# A nanobody against a streptococcal RusA family endodeoxyribonuclease

The target, a RusA family crossover junction endodeoxyribonuclease from Streptococcus: MKLTLNIEPKPQSRPRLAVVRGRASAYEKNDMRLWRRQCALLVRNQWKGKKHDAALKVKATFYIKPTKQLLNTKYKRPMLEAETIPVATLPDTDNYIKSLFDSISDAGCVWTDDGRVSEIWAKKVYSLNPRIEVEIEELHE

The starting nanobody: DVQLVESGGGLVQPGGSLRLSCAASESISGINLMAWYRQGPGEQRELVAVIQSNGIAAYADSVKGRFTISRDNAKNMVYLLMSNLRPEDTAVYYCNRGASGPWGQGTQVTVSS

Here is the predicted structure of the unmutated complex.
């Protein structure tokens, strides 16, 4: 099943540290929490399949907003419009995968947990239409 | 920099209705996701509803079936129609294009008998 999540991709941020009663404690930034809730809501709204409890394959494409420099580079515009320019800078692709998987888990309707994902294929590309496209299917023996 | 100004809040009795408006300073037709949030006294800001550029909407469980989000790209407006209001809906309501600042001042909704 394929999902199109019309949300700007956001990489997993590092937890903030706070001192409570003299002990260090980790907590999530508010913007990360709200983004994850938005993404989970989009997943829950679109998902029409069963909740998977079997081994899964996931394909994810993260469509990243272009830099100002790229927007101003005329000869690259056709490739930008075709969504074929890879993102080869920070943030790392695995941080995008982490925030996506946490959002899918929080939606509660797709899989019993992300440990069911045995195969992942992912890329990040520049796009004038930032979004996340994800395909999820059962692996058959 | 898109400025968003919320309006339409007020005092209403339980079971009543309000329509909130969000006026944008620039075109919203190219904005993939617009959202309403709320923050009650002493609470964290929470997501209420989202609407995609294609008009598809989604709602938090606490408001589903009672609230309707819509957008009018021609007028650069986002709306939240709230029906069957309850005291727990009392909050400052905010419109935003993302999950991070800057936030507007919001519009106060108070549901009280």
């Amino acid at each position: 099943m394929k999902l199109t999540l019309n949300i700007e991709p956001k990489p997993q941020s590092r937890p903030r540290l706070a001192v409570v009663r003299g002990r260090a404690s980790a907590y999530e930034k508010n913007d990360m929490r709200l983004w994850r809730r938005q993404c989970a809501l989009l997943v829950r709204n679109q998902w029409k399949g069963k909740k998977h409890d079997a081994a899964l394959k996931v394909k994810a494409t993260f469509y990243i907003k272009p830099t100002k420099q790229l927007l101003n580079t005329k000869y690259k515009r056709p490739m930008l419009e075709a969504e074929t320019i890879p993102v080869a800078t920070l943030p790392d692709t695995d941080n995008y995968i982490k925030s996506l998987f946490d959002s899918i888990s929080d939606a509660g309707c797709v899989w019993t947990d992300d440990g069911r994902v045995s195969e992942i294929w992912a890329k990040k590309v520049y796009s004038l239409n930032p979004r996340i496209e994800v395909e999820i299917e059962e692996l058959h023996e | 920099d898109v400025q968003l100004v919320e309006s339409g809040g007020g005092l209403v009795q339980p079971g009543g209705s309000l329509r909130l408006s969000c006026a944008a300073s620039e075109s919203i037709s190219g904005i993939n996701l617009m959202a309403w949030y709320r923050q009650g006294p002493g609470e964290q800001r929470e997501l209420v509803a989202v609407i995609q550029s294609n008009g598809i909407a989604a709602y938090a469980d606490s408001v589903k079936g009672r609230f309707t989000i819509s957008r009018d790209n021609a007028k650069n407006m986002v709306y939240l129609l709230m029906s069957n209001l309850r005291p727990e809906d009392t909050a400052v309501y905010y419109c935003n294009r993302g999950a991070s600042g800057p936030w507007g001042q919001g519009t106060q909704v108070t549901v009280s008998s």

The site combines a helical face of the target, including Arg33, Leu34, Trp35, Gln38, Leu41 and Leu42, with loops carrying Asn6, Ile7, Asn129 and Pro130. The nanobody meets it with its framework and its binding loops, CDR1, CDR2 and CDR3. Residues are numbered sequentially along each chain, not by an antibody scheme, and every mutation is in the binder.

All structures and binding outcomes here are computed, and none has been measured.

## The binding loops around the site

Step 1 is A35L/S100T. Binder Ala35 only grazes target Gln38, as binder Ser100 does target Asp31. Is there a predicted binding penalty?

Result: Yes, a large one, and the starting design stays. No reliable pose emerges. Leucine may crowd a tight spot, but either mutation could be responsible.

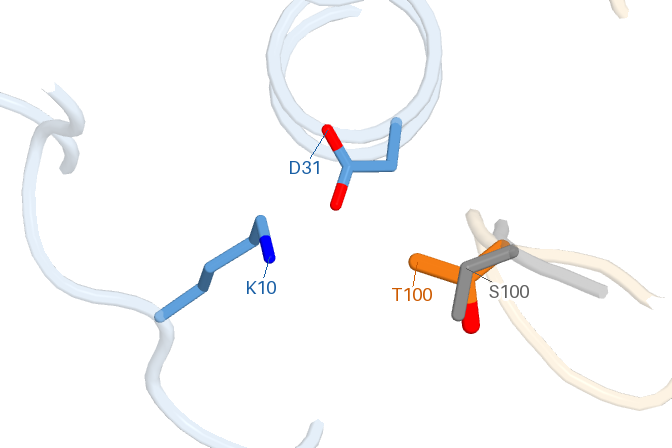
S100T beside target Lys10 and Asp31, with the old side chain gray, the new one orange and the target's residues blue. The close-ups each come from a single predicted structure, whose polar contacts are dashed; the discussion ignores those that don't recur across predictions.

Step 2 is N32Y/Y59L/S100K. Binder Asn32 rests on target Asn6 and hydrogen-bonds to Asn129 and the Pro130 backbone. Binder Tyr59 brushes target Leu41 and Arg44, and binder Ser100 brushes target Asp31. Can you tell whether this damages the modelled interface?

Result: Yes, predicted binding suffers badly. Tyrosine may be too large for asparagine's niche, though without a dependable pose the cause stays open.

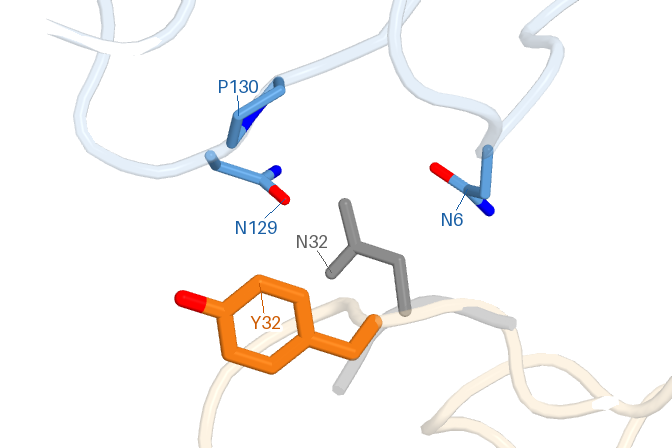
N32Y near target Asn6, Asn129 and Pro130.

Step 3 is G98L/S100N, in CDR3, where Gly98 lightly touches target Gln38 and Ser100 target Asp31. How does it stack up against the best design so far?

Result: Far behind in predicted binding, again with no trustworthy pose. Glycine allows close approaches and unusual backbone angles, which leucine may prevent, but its effect is not isolated.

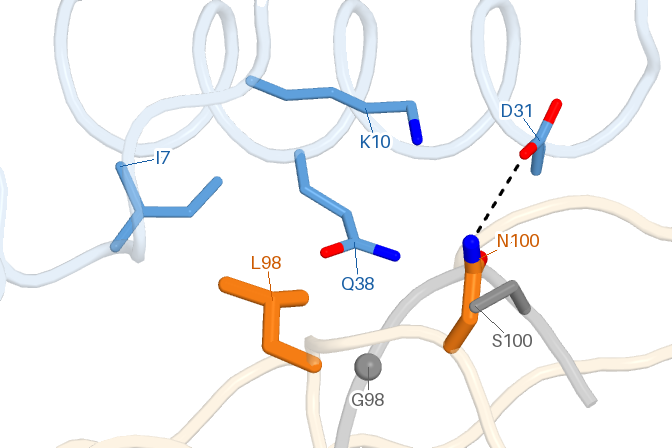
G98L/S100N with target Ile7, Lys10, Asp31 and Gln38.

Step 4 is G30N/Q52N. Binder Gly30 has no stable contact, while binder Gln52 hydrogen-bonds to target Asn6 and lies against Asn6 and Leu42. Is this variant predicted to bind more strongly?

Result: No, more weakly. Binder Asn30 finds no partner, and Asn52 keeps only the packing on target Asn6. The pose shifts, and binder Leu33 also leaves target Leu42. Asparagine, one carbon shorter than glutamine, may lack the reach needed at 52.

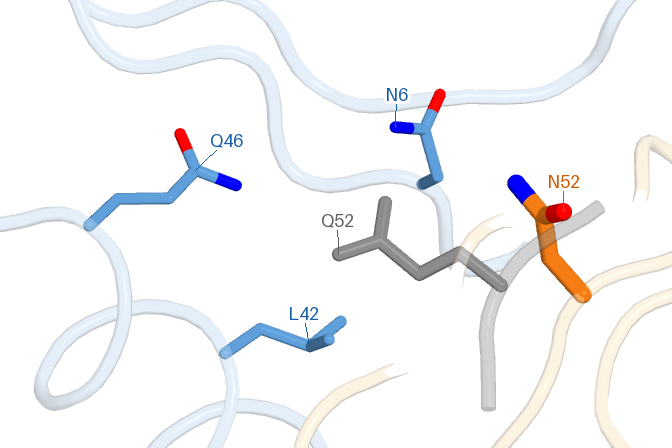
Q52N with target Asn6, Leu42 and Gln46.

Step 5 is I31A/S100H/G101R. Binder Ile31 and Gly101 have no lasting contacts, and Ser100 skims target Asp31. True or false: this would boost predicted affinity.

Result: True, and all three mutations are carried forward. Binder His100 packs against target Glu8, Lys10 and Trp35, and binder Arg101 forms a salt bridge with target Asp31. Binder Ala31 stays free. Elsewhere, binder Arg97 pairs with target Glu8, although it nears the like-charged Lys65, and binder Asp61 loses its salt bridge to target Arg44. Matching these acidic target residues with positive charges plausibly helps, but the mutations share the credit.

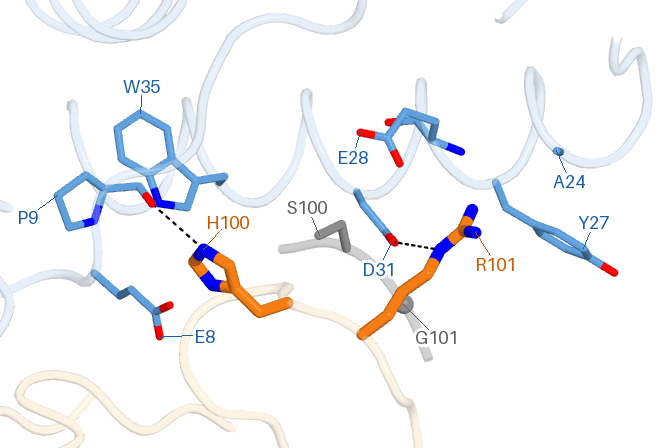
S100H/G101R near target Glu8, Pro9, Asp31 and Trp35, with the old binder laid onto the new pose.

## CDR1 and the target's loops

Step 6 is G30E. Binder Gly30 now sits at the fringe of target Leu128 and Pro130. Does the mutation reduce predicted affinity?

Result: No, it seems steady, and the step 5 design stays. Glutamate makes no consistent contact, so its charge probably faces solvent.

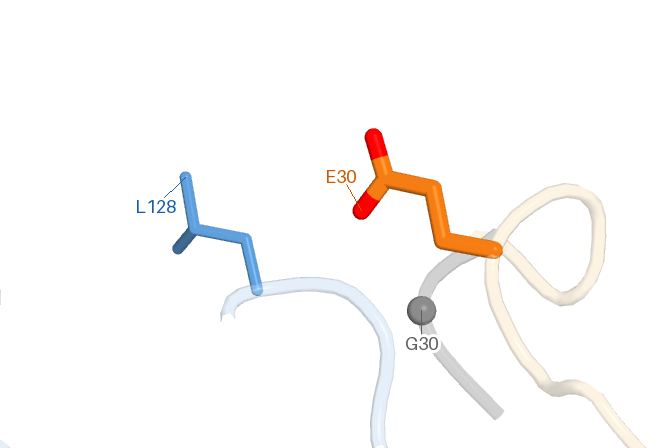
G30E near target Leu128.

Step 7 is N32E/G98S. Binder Asn32 still packs on target Asn6 and bonds to Asn129 and Pro130, and the backbone of binder Gly98 now hydrogen-bonds to target Gln38. Any predicted penalty?

Result: Yes, a penalty. Binder Glu32 gives up those contacts and lies near target Glu8, where like charges would repel. Binder Ser98 touches target Ile7 but lacks the bond to Gln38. Either loss could matter.

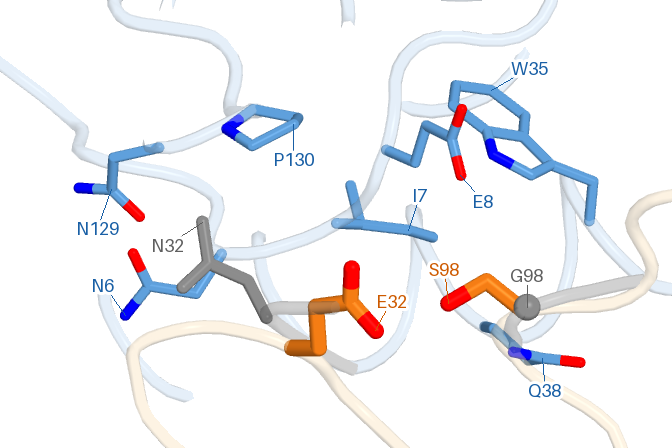
N32E/G98S with target Asn6, Ile7, Glu8, Gln38, Asn129 and Pro130.

Step 8 is N32D/L33V. It replaces the same asparagine along with binder Leu33, which nestles against target Ile7, Gln38 and Leu42. Would you expect damage to the interface?

Result: Yes, computed binding suffers. Binder Asp32 merely grazes target Asn6, and binder Val33 reaches only target Ile7. Aspartate cannot donate hydrogen bonds as asparagine does, and valine is shorter than leucine, so both may contribute.

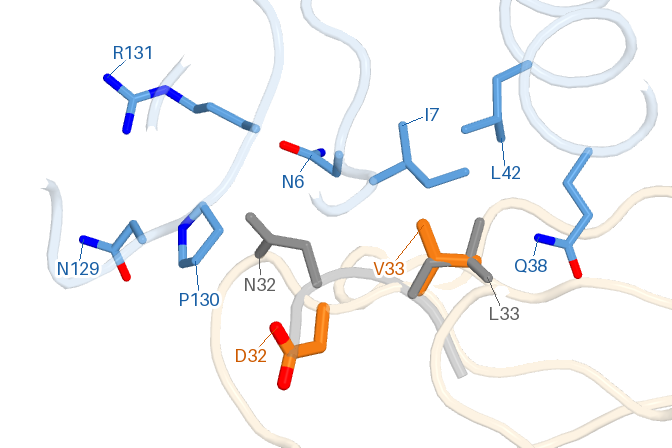
N32D/L33V with target Asn6, Ile7, Gln38, Leu42, Asn129 and Pro130.

## The helical face and the loop rim

Step 9 is V50F, in CDR2. Binder Val50 makes only glancing contact with target Gln38 and Leu41. Where does the variant stand against the best design so far?

Result: Far ahead in predicted binding, and Phe50 is kept. Its ring packs on target Gln38, Leu41 and Leu42. This lone mutation accounts for the gain, probably by covering a hydrophobic patch that valine is too small to fill.

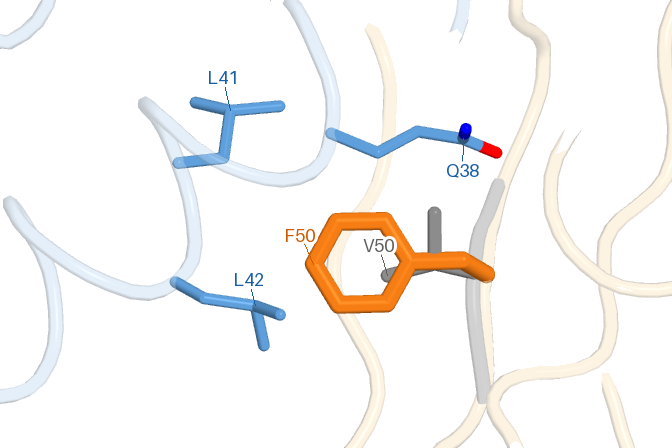
V50F facing target Gln38, Leu41 and Leu42.

Step 10 is N32L. In the current design, binder Asn32 only brushes target Asn6 and Pro130. Is the variant predicted to bind more strongly?

Result: No, more weakly, so it is set aside. Leucine packs on target Pro130, but binder Leu33 loses its backbone hydrogen bond with target Asn6 and its contact with Gln38. Binder Gln52 also stops packing on target Asn6. The new contact apparently fails to repay its neighbours' losses.

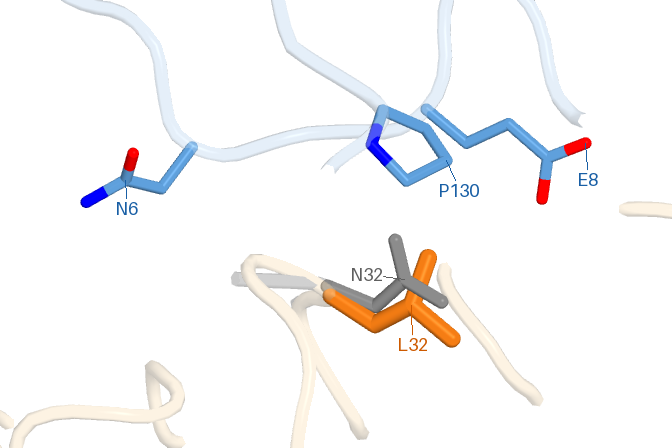
N32L near target Asn6, Glu8 and Pro130.

Step 11 is S29F/N32L. Binder Ser29 has no settled contact, and Asn32 again just brushes target Asn6 and Pro130. True or false: the pair would raise computed affinity.

Result: True, and both are carried forward. Binder Leu32 again meets target Pro130, while Phe29 makes no steady contact. Binder Glu26 now packs on target Lys65, and binder Ile28 on target Lys65 and Pro130, although binder Leu33 retains only target Ile7. Since N32L alone does worse, Phe29 makes the difference in this pairing, perhaps by reshaping CDR1. S29F is not tried by itself.

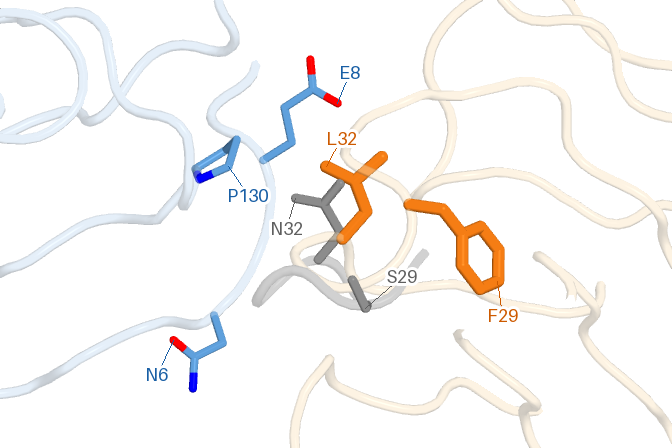
S29F/N32L with target Asn6, Glu8 and Pro130.

Step 12 is I28E/F50H. Binder Ile28 lies on target Lys65 and Pro130, and binder Phe50 covers target Gln38, Leu41 and Leu42. Does this lower predicted affinity?

Result: Yes, it seems to fall. Binder Glu28 forms a salt bridge with target Lys65 but loses Pro130 and approaches the like-charged Glu8. Binder His50 hydrogen-bonds to target Gln38 but misses Leu42. The new polar contacts seem a poor trade for hydrophobic packing.

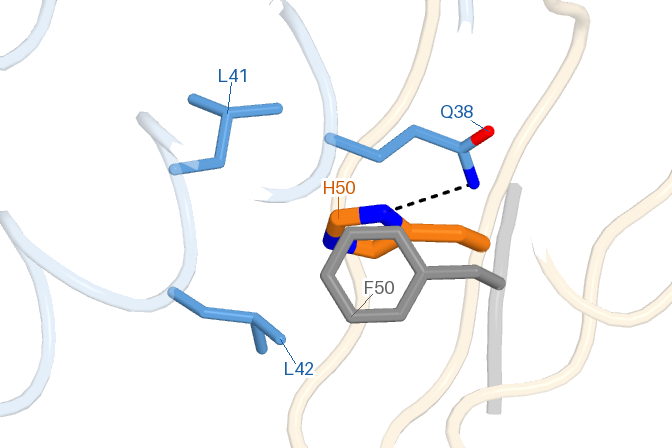
F50H with target Gln38, Leu41 and Leu42.

Step 13 is F50Y, adding a hydroxyl to the ring that covers target Gln38, Leu41 and Leu42. Is there a penalty in modelled binding?

Result: None, and no bonus either, so Phe50 stays. Tyrosine packs on the same residues, suggesting that the six-membered ring does the work.

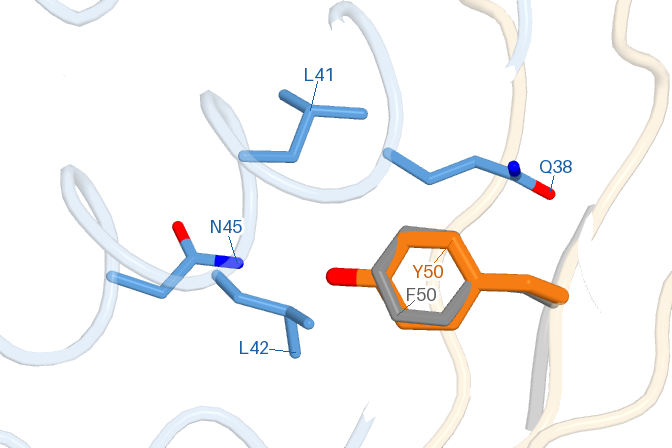
F50Y with target Gln38, Leu41, Leu42 and Asn45.

Step 14 is I28A/F50Q/Q52W. Binder Ile28 touches target Lys65 and Pro130, binder Phe50 spans the same helical patch, and binder Gln52 bonds to target Asn6 and rests on Leu42. Can you say whether the interface is harmed?

Result: Yes, predicted binding suffers greatly. Binder Ala28 only skims target Leu128 and Asn129. Binder Gln50, like histidine, bonds to target Gln38 but misses Leu42. Binder Trp52 packs on target Leu42 and Asn45 and abandons Asn6. These losses may add up, but cannot be separated.

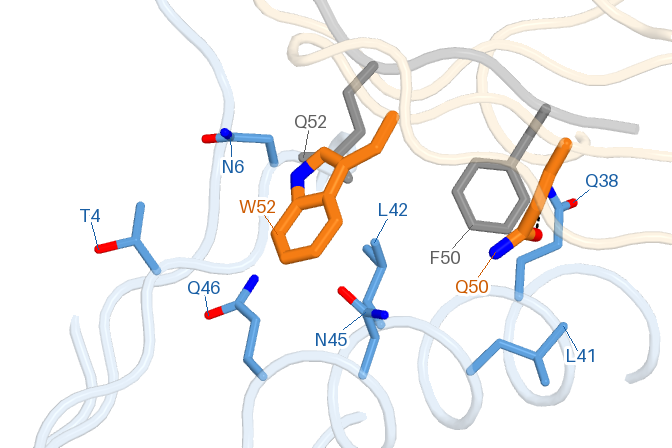
F50Q/Q52W with target Asn6, Gln38, Leu41, Leu42 and Asn45.

## Around target Ile7

Step 15 is L32S/L33W. Binder Leu32 packs on target Pro130, and binder Leu33 on target Ile7. How does this compare with the best design so far?

Result: It falls far behind in predicted binding. Binder Ser32 makes only faint contacts. Binder Trp33 packs on target Ile7 and Gln38 and bonds to the Asn6 backbone, yet binder Gly98 loses its bond to target Gln38 and binder Ile28 leaves target Pro130. The bulky ring may displace its neighbours, while serine offers proline little to pack against.

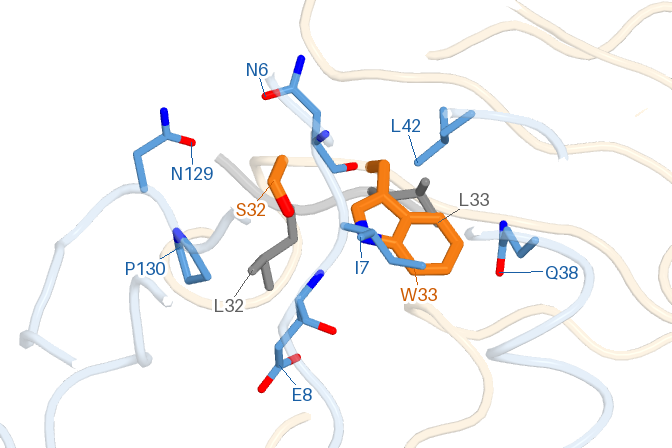
L32S/L33W with target Asn6, Ile7, Gln38 and Pro130.

Step 16 is L33F/G98T. Binder Leu33 touches target Ile7, and the binder's Gly98 backbone bonds to target Gln38. Is stronger binding predicted?

Result: No, much weaker, and no credible pose is found. Enlarging both residues may overfill this region.

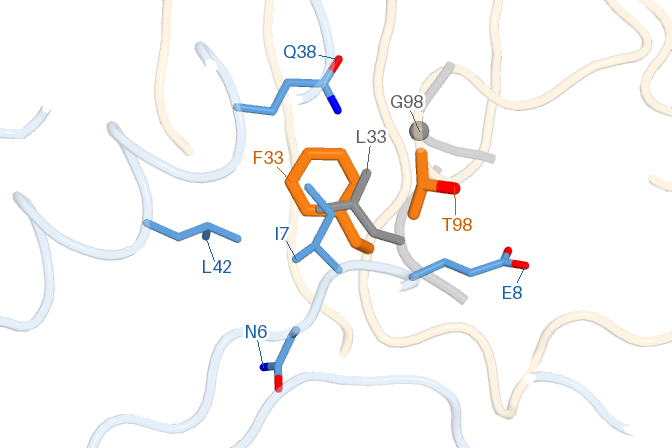
L33F/G98T with target Asn6, Ile7, Glu8, Gln38 and Leu42.

## The whole interface

The best design overall comes from step 11 and carries S29F/I31A/N32L/V50F/S100H/G101R. Its interface is confidently modelled, and its predicted binding is far better than the start's.

Its sequence: DVQLVESGGGLVQPGGSLRLSCAASESIFGALLMAWYRQGPGEQRELVAFIQSNGIAAYADSVKGRFTISRDNAKNMVYLLMSNLRPEDTAVYYCNRGAHRPWGQGTQVTVSS

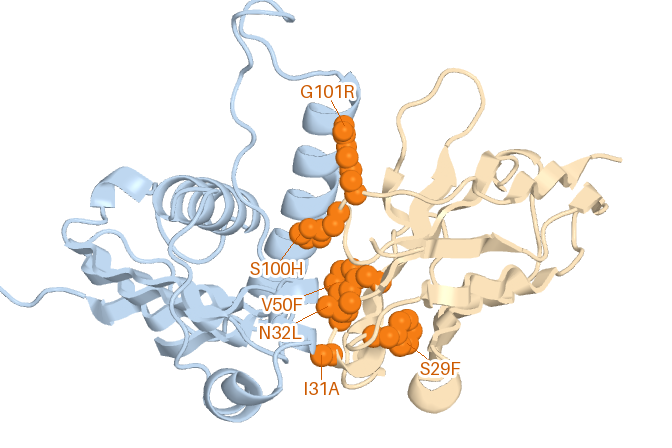
The final complex, with the target pale blue, the binder pale orange and side chains that differ from the start as orange spheres.

The predictions most clearly favor phenylalanine or tyrosine at binder position 50, over target Gln38, Leu41 and Leu42. In CDR3 they favor His100 and Arg101 as part of a set, with binder Arg101 and Arg97 matching target Asp31 and Glu8. In CDR1 they favor hydrophobic Ile28 and Leu32 against target Pro130, though Leu32 succeeds only alongside Phe29. The unchanged framework holds the helix, with binder Tyr37 and Trp103 on target Leu34 and binder Glu46 paired with target Arg33.

The predictions also favor keeping binder Leu33, Gln52 and Gly98, although these are only ever replaced alongside other mutations. On similarly shared evidence, they argue against acidic side chains at binder positions 28 and 32, near target Glu8, against smaller polar residues at 50, and against added bulk at 33, 35 and 98.